# Antibody substitutions at a mixed acidic and apolar site on a dehydratase

The site on hydroxymyristoyl-ACP dehydratase from Pseudonocardiaceae mixes aspartates with small apolar side chains across several strands and loops. An antibody must cover the apolar surface while compensating the carboxylates for any water it displaces.

Target sequence: MTAVEEGTRVFVDPADPVFAGHYPGFPILPGLFVVQHVHEAVRDRLPGMRVSAVRRAKFLSPVFPGDSLLIAADLTDDGDDGVLVSAVVSTDSGPVVEVKLRYSGSES

Starting antibody Fv: VH: QVQLVESGGGLVKPGGSLRLSCVSSGFTFSYYMMSWVRQAPGGGLEWVANILGGSGTTYYVDSVKGRFTSSRDNTKNSLFLQLNSLRAEDTGIYYCTRSYFSLRNWGQGTLVTVSS VL: DVVLTQSPLSLPVILGQPASISCRSSQSLLSFLGNNFLNWFQQRPGQSPRRLIYKASDRDSGVPERFSGSGSGTDFTLEISRVEAEDVGIYYCMQNLDDPFTFGQGTKVEIK

Predicted complex (target, then binder):
Amino acid sequence: MTAVEEGTRVFVDPADPVFAGHYPGFPILPGLFVVQHVHEAVRDRLPGMRVSAVRRAKFLSPVFPGDSLLIAADLTDDGDDGVLVSAVVSTDSGPVVEVKLRYSGSES
Amino acid sequence: QVQLVESGGGLVKPGGSLRLSCVSSGFTFSYYMMSWVRQAPGGGLEWVANILGGSGTTYYVDSVKGRFTSSRDNTKNSLFLQLNSLRAEDTGIYYCTRSYFSLRNWGQGTLVTVSS
Amino acid sequence: DVVLTQSPLSLPVILGQPASISCRSSQSLLSFLGNNFLNWFQQRPGQSPRRLIYKASDRDSGVPERFSGSGSGTDFTLEISRVEAEDVGIYYCMQNLDDPFTFGQGTKVEIK
């Protein structure tokens, strides 16, 4: 078990119902759904922990139906009781999202 | 404060068994991966085992696979290491650590001596 | 397994003088995101190991500023800018990039 997620791949299915609501005639994957994919890529390493803060979120480019996402993340200590997940999500065209999520196992 | 207290070490003959315990406080035990690290008489440190919080999935260094079993009781904030088929090379101080990626919190250690 | 090689293994030092310990890794410890997964621990006589440095250069809280870590990829250094009597002990590097986590052999620091 390692402190690094080296590359989880996620296909952005054009048939995903999220595109019906985001946006007719101009379908994009909302940035928060990309952040959700980051969470899902690392959650098995963070049992019982929850996101306690979004320290950084940069949405560099839109994500379109049919894109393939590559998720890379580092998990490092943050204080005595937390973990900082630093992640970059990319497509073939380059980085699309940079995010830092703080996780904790206790009330914060 | 995070506290970890190991016990159960002792003198045992080769082929024998011991059960190590680690009682924790100061954090929500069930959420955290825990580790065992041992220190040989010459000073060398070796990671031995991890056990995940929620699932209880265990990982071992190759030299102890099939002989050592880690377990946990989340209701008692307790971590265990069952040491079976002990060999002289298993001699050392065994530390309980909270191993959320970098082994920050260590107990005082418990001494295991395997000798004829 | 990642092999960490420390140099020197024995380091006699003079109080008030600088000291330096090297750790070399058989594989790069640099992640895709540019973080080095190399840690330094101090073990004073009769005590458990204590983390000094993580991510190659970040000091843990409560660690004196005379300790500093540097390096990237495969070559790392721990420096003590002015050695104090309490700095006697064994120093270990550890990598937490790849499974299993592995340690260097240790460097024993003692006063001349």

All structures and outcomes are computed, not measured, with each effect drawn from a comparison of predicted interfaces. Numbering runs sequentially along each chain rather than following an antibody scheme. Each variant is built from the best design so far and compared with it.

## CDR-H3 and the light-chain loops

Variant 1 combines heavy-chain Y100W + S102E with light-chain S31M. Heavy-chain Tyr100 rests against target Leu46, Met49 and Val83, while heavy-chain Ser102 and light-chain Ser31 hydrogen-bond to target Asp77 and Asp74, respectively. The variant is predicted to bind far worse and has no reliable placement on the target. Glutamate may repel target Asp77, and methionine cannot replace a hydroxyl, but the individual effects are not separable.

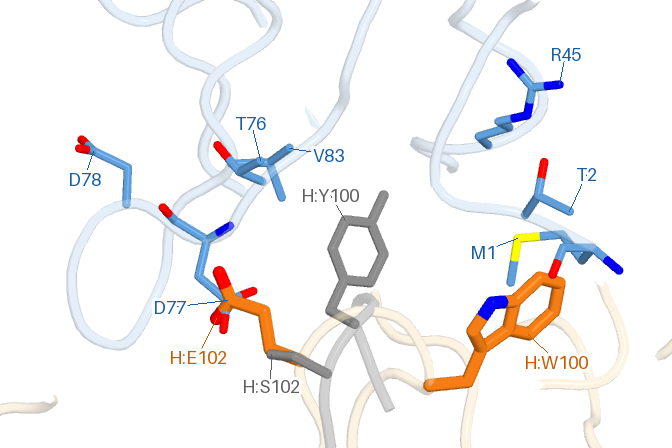
Heavy-chain Y100W + S102E laid onto the earlier pose, with old side chains gray, new ones orange and target residues, including Asp77 and Val83, blue. Only one of the repeated predictions is pictured each time, with dashes for its possible hydrogen bonds; the text counts only contacts that most of the models share.

Variant 2 joins heavy-chain R98K to light-chain S31L + K55L. The original residues, in that order, hydrogen-bond to the target's Asp80 backbone, hydrogen-bond to its Asp74 and touch its Thr76. Predicted binding is far worse, with no trustworthy pose. Loss of light-chain Ser31 is shared with variant 1, making it a possible common cause.

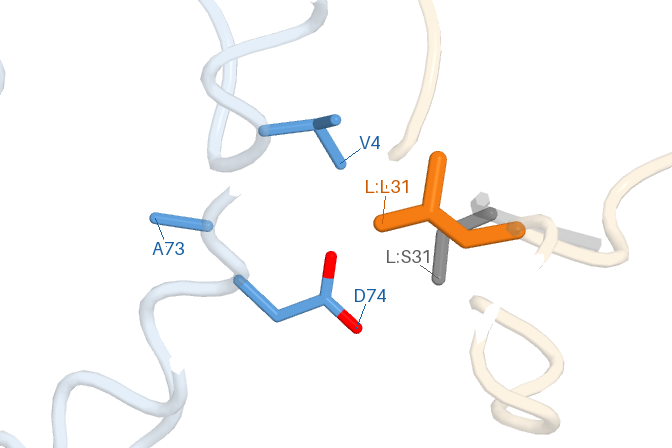
Light-chain S31L laid onto the earlier pose, beside target Val4, Ala73 and Asp74.

Variant 3 carries only light-chain S31N, replacing the hydroxyl that meets target Asp74 with an amide. It too is predicted to bind far worse, and its placement is uncertain. Since asparagine can also donate hydrogen bonds, the position probably depends on serine's small size and geometry. Losing this serine could be enough to explain both earlier results.

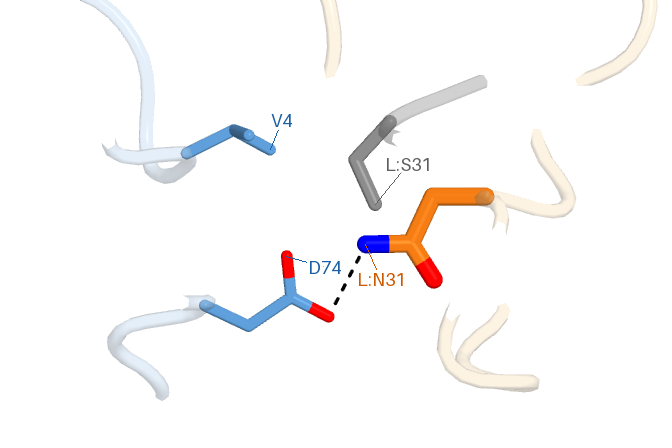
Light-chain S31N near target Val4 and Asp74.

Variant 4 combines heavy-chain F101V with light-chain F32I + D98T. Heavy-chain Phe101 contacts target Thr2, Ala3 and Leu75, light-chain Phe32 contacts target Glu6, and light-chain Asp98 grazes target Thr2. The variant is predicted to bind better, and all three substitutions are carried forward.

Heavy-chain Val101 now meets target Leu75 and Thr76, while the other two positions keep their partners. Light-chain Asn35 and Tyr54 gain contact with target Thr76 and Asp77, respectively. The smaller valine may let the antibody settle closer to this strand, although no substitution can be credited alone.

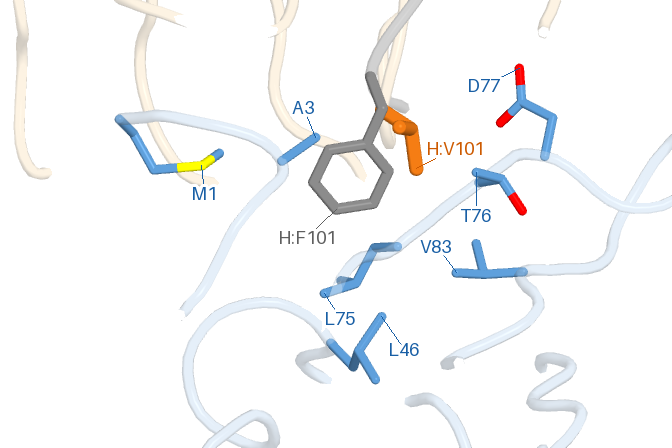
Heavy-chain F101V among target Ala3, Leu75, Thr76 and Asp77.

Variant 5 introduces heavy-chain T28I + Y100P + S102R. Heavy-chain Thr28 and Ser102 lightly contact target Glu107 and Asp77, respectively. The tyrosine lies against target Arg45, Leu46, Met49 and Val83 and hydrogen-bonds to that arginine's backbone. The variant is predicted to bind far worse, leaving no dependable contacts to examine. Proline may distort CDR-H3, or arginine may crowd it.

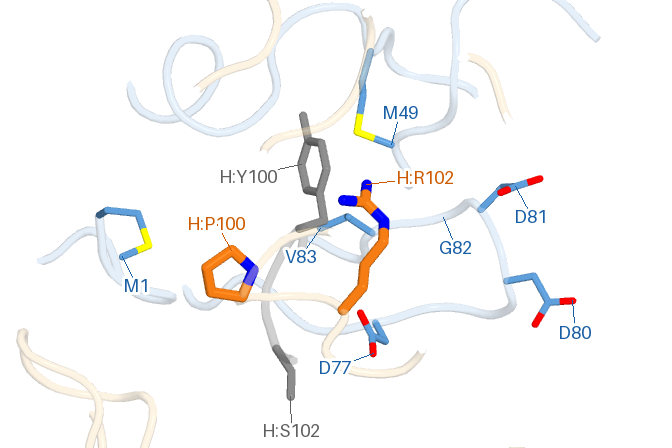
Heavy-chain Y100P + S102R near target Met49, Asp77, Asp80 and Val83.

Variant 6, light-chain D99L, replaces an aspartate that touches target Met1 and hydrogen-bonds to its backbone. Predicted binding is about the same, and the substitution is not kept. Leucine only brushes target Thr2. CDR-H3 gains contacts with target Asp77 as light-chain Ile32 loses target Glu6, so gains and losses may cancel.

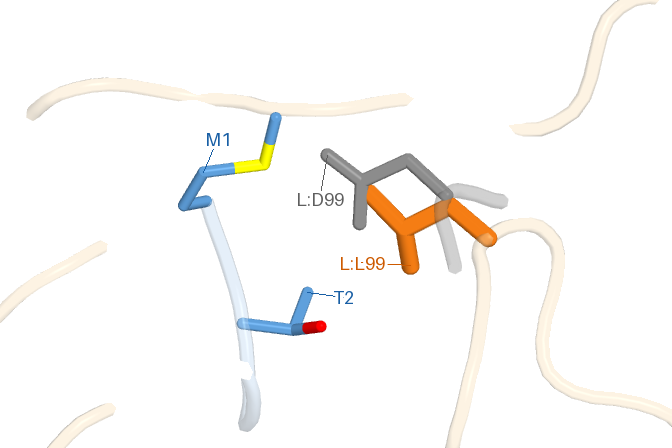
Light-chain D99L beside target Met1 and Thr2.

Variant 7, heavy-chain S102A, removes the hydroxyl from a serine that now only skims target Asp77. It is predicted to bind about equally well and is set aside. Alanine makes the same marginal contact, suggesting that the hydroxyl adds little here.

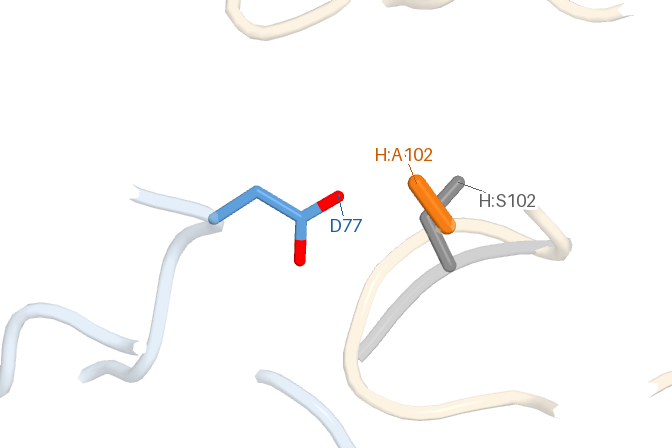
Heavy-chain S102A beside target Asp77.

## The strand surface and the target's N-terminus

Variant 8, light-chain L33F, alters a CDR-L1 leucine lying across two target strands, over Ala72, Ala73, Asp74, Ser86, Ala87 and Val88. It is predicted to bind better and becomes the best design so far. Phenylalanine touches the same residues, and its broad ring plausibly covers their mostly short side chains more fully. Elsewhere, heavy-chain Val101 gains contact with target Asp77, although light-chain Asp60 comes close to the like charge of target Asp80.

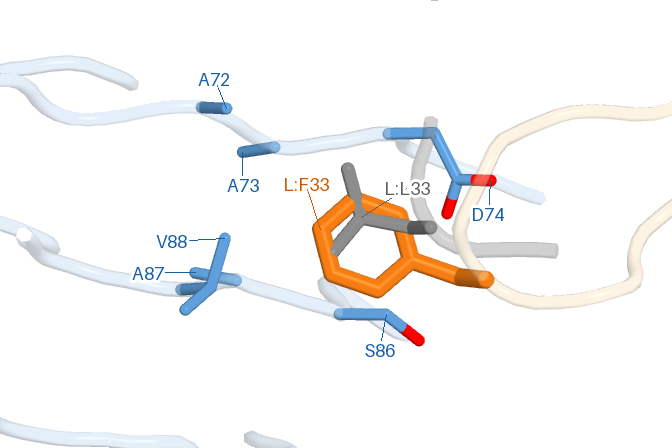
Light-chain L33F over target Ala72 to Asp74 and Ser86 to Val88.

Variant 9, light-chain L97P, replaces a CDR-L3 leucine resting on target Val4. The variant is predicted to bind worse. Proline forms a backbone hydrogen bond with target Thr2, and light-chain Asn96 gains one with target Ala3. However, light-chain Tyr54 and Asp99 lose their bonds to the backbones of target Gly79 and Met1. The new bonds apparently do not repay these losses and the missing leucine contact.

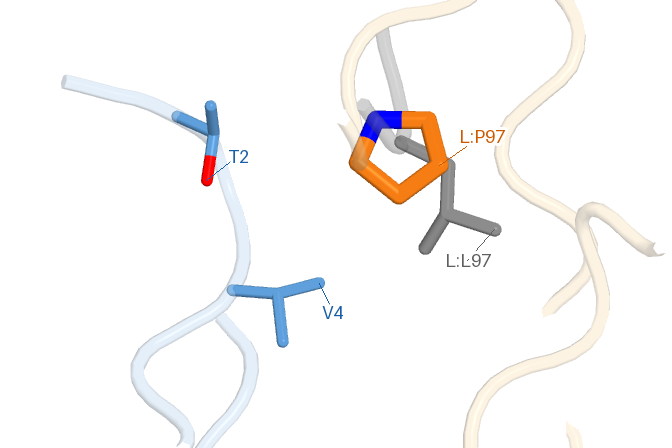
Light-chain L97P near target Thr2 and Val4.

Variant 10 combines heavy-chain S102A with light-chain L97P + D99L. The serine grazes target Asp77, the leucine contacts target Val4, and the aspartate engages target Met1 and Thr2. Predicted binding is far worse, and no reliable pose emerges. The drop exceeds that from proline alone, perhaps because altering two CDR-L3 positions loosens the loop's hold on the target's N-terminus.

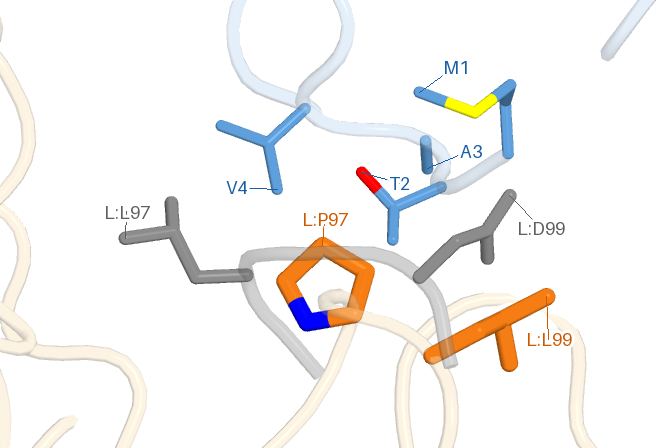
Light-chain L97P + D99L alongside target Met1 to Val4.

Variant 11, light-chain I32K, puts a charge where isoleucine lightly touches target Ala72 and Val88. It is predicted to bind worse. Lysine just reaches target Ala72 and forms no salt bridge with target Glu6, while heavy-chain Ser102 regains its bond to target Asp77. An apolar side chain may suit this edge better, but such sparse contacts explain little.

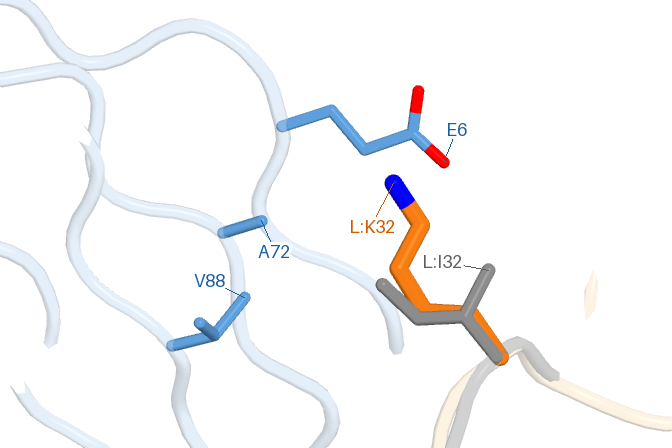
Light-chain I32K near target Glu6, Ala72 and Val88.

Variant 12 repeats light-chain D99L, now with light-chain Phe33 present. Here the aspartate touches target Met1 and Thr2 and hydrogen-bonds to the former's backbone. Predicted binding is essentially unchanged, so aspartate stays. Leucine retains contact with target Thr2, again suggesting that the hydrogen bond is dispensable on its own.

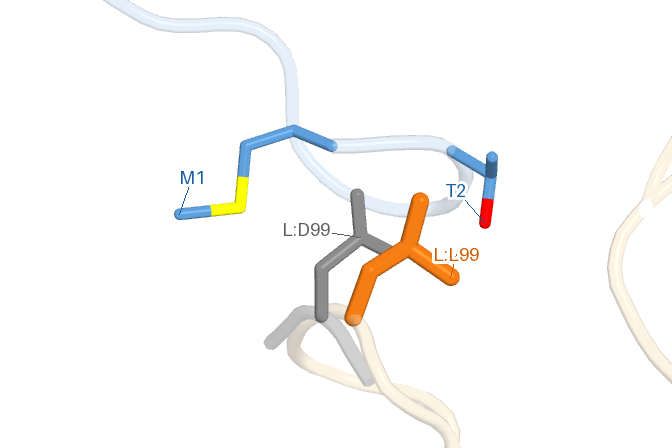
Light-chain D99L with target Met1 and Thr2.

## The heavy-chain loops and CDR-L1

Variant 13 repeats heavy-chain S102A on this same background, where serine still grazes target Asp77. It is predicted to bind about as well and is not adopted. Alanine keeps the faint contact, heavy-chain Tyr31 reaches target Pro47, and light-chain Asp60 no longer sits close to target Asp80. These shifts appear to have little net effect.

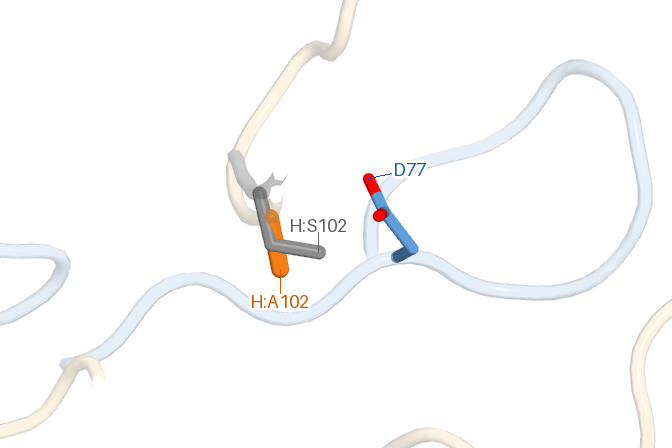
Heavy-chain S102A next to target Asp77.

Variant 14, heavy-chain Y31N, replaces a CDR-H1 ring lying against target Gly48 and Gly105. Predicted binding stays about level, and tyrosine is retained. Asparagine keeps only the contact with target Gly48, implying that the ring contributes little in this design.

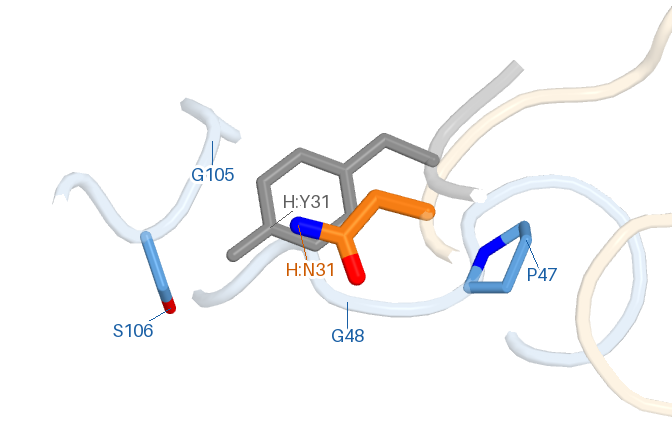
Heavy-chain Y31N near target Pro47, Gly48, Gly105 and Ser106.

Variant 15, heavy-chain Y100K, changes the CDR-H3 tyrosine that contacts target Met49 and Val83. The variant is predicted to bind better, and lysine is carried forward. It preserves both contacts, presumably through its methylene groups. Its charge may complement nearby target Asp77, Asp80 and Asp81, although it makes no modelled salt bridge.

Changes elsewhere may also contribute. Heavy-chain Tyr31 gains contact with target Glu107, heavy-chain Asn50 hydrogen-bonds to target Thr2, and the close approach of light-chain Asp60 to target Asp80 disappears.

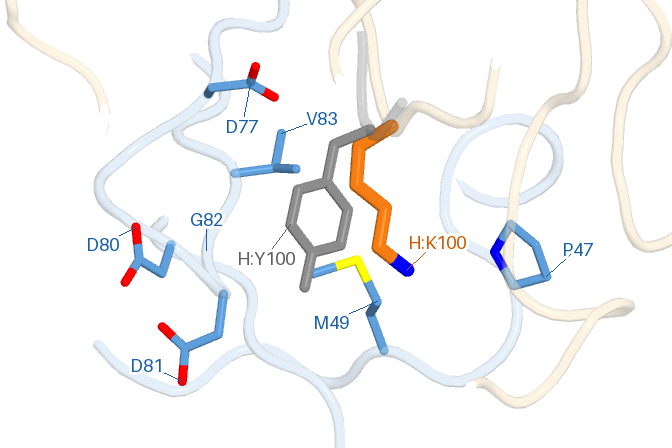
Heavy-chain Y100K among target Met49, Asp77, Asp80, Asp81 and Val83.

Variant 16 combines heavy-chain K100P + V101Y with light-chain F33L. The lysine contacts target Met49 and Val83, the valine meets target Ala3 and Leu75 to Asp77, and the phenylalanine spans the two strands. The variant is predicted to bind far worse and cannot be placed with confidence. It reverses a favorable light-chain substitution, and proline or the bulky tyrosine may additionally disturb CDR-H3.

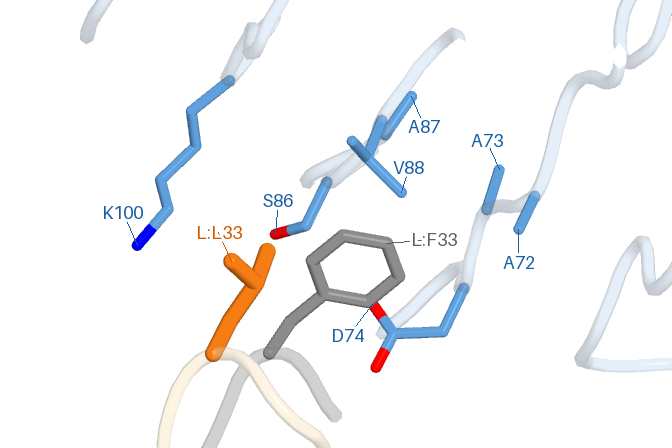
Light-chain F33L laid onto the earlier pose, over target Ala72 to Asp74 and Ser86 to Val88.

## The whole interface

The best design overall is variant 15, carrying heavy-chain Y100K + F101V and light-chain F32I + L33F + D98T. It is predicted to bind far better than the starting antibody, with a confidently modelled interface.

Final sequence: VH: QVQLVESGGGLVKPGGSLRLSCVSSGFTFSYYMMSWVRQAPGGGLEWVANILGGSGTTYYVDSVKGRFTSSRDNTKNSLFLQLNSLRAEDTGIYYCTRSKVSLRNWGQGTLVTVSS VL: DVVLTQSPLSLPVILGQPASISCRSSQSLLSIFGNNFLNWFQQRPGQSPRRLIYKASDRDSGVPERFSGSGSGTDFTLEISRVEAEDVGIYYCMQNLTDPFTFGQGTKVEIK

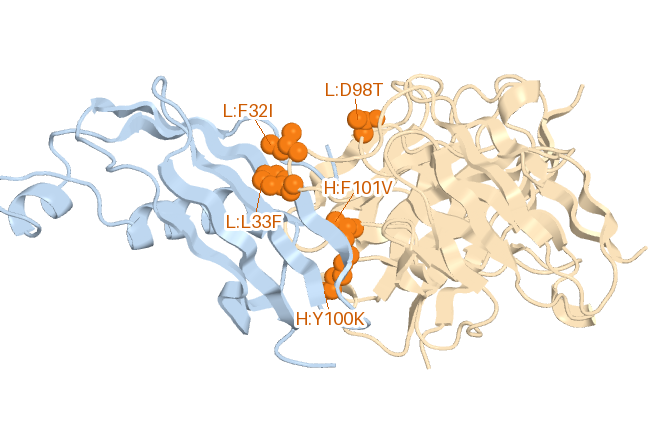
The final complex, with the target pale blue, the antibody pale orange and side chains that differ from the start as orange spheres.

The predictions favor a small hydrogen-bond donor, serine, at light-chain position 31 facing target Asp74, and an aromatic ring at light-chain position 33 across the strands. At heavy-chain position 100 they favor lysine, which pairs apolar contact with a positive charge near the acidic loop. Compact valine fits heavy-chain position 101, though its benefit is not isolated. Heavy-chain Arg104 and light-chain Arg51 form modelled salt bridges with target Asp80 and Asp77, respectively, but are never varied.

Heavy-chain Y31N, heavy-chain S102A and light-chain D99L each make little predicted difference alone. The predictions argue against replacing light-chain Ser31, even with asparagine, and against lysine at light-chain position 32 or proline at light-chain position 97. Proline at heavy-chain position 100 is also suspect, although it is tested only alongside other substitutions.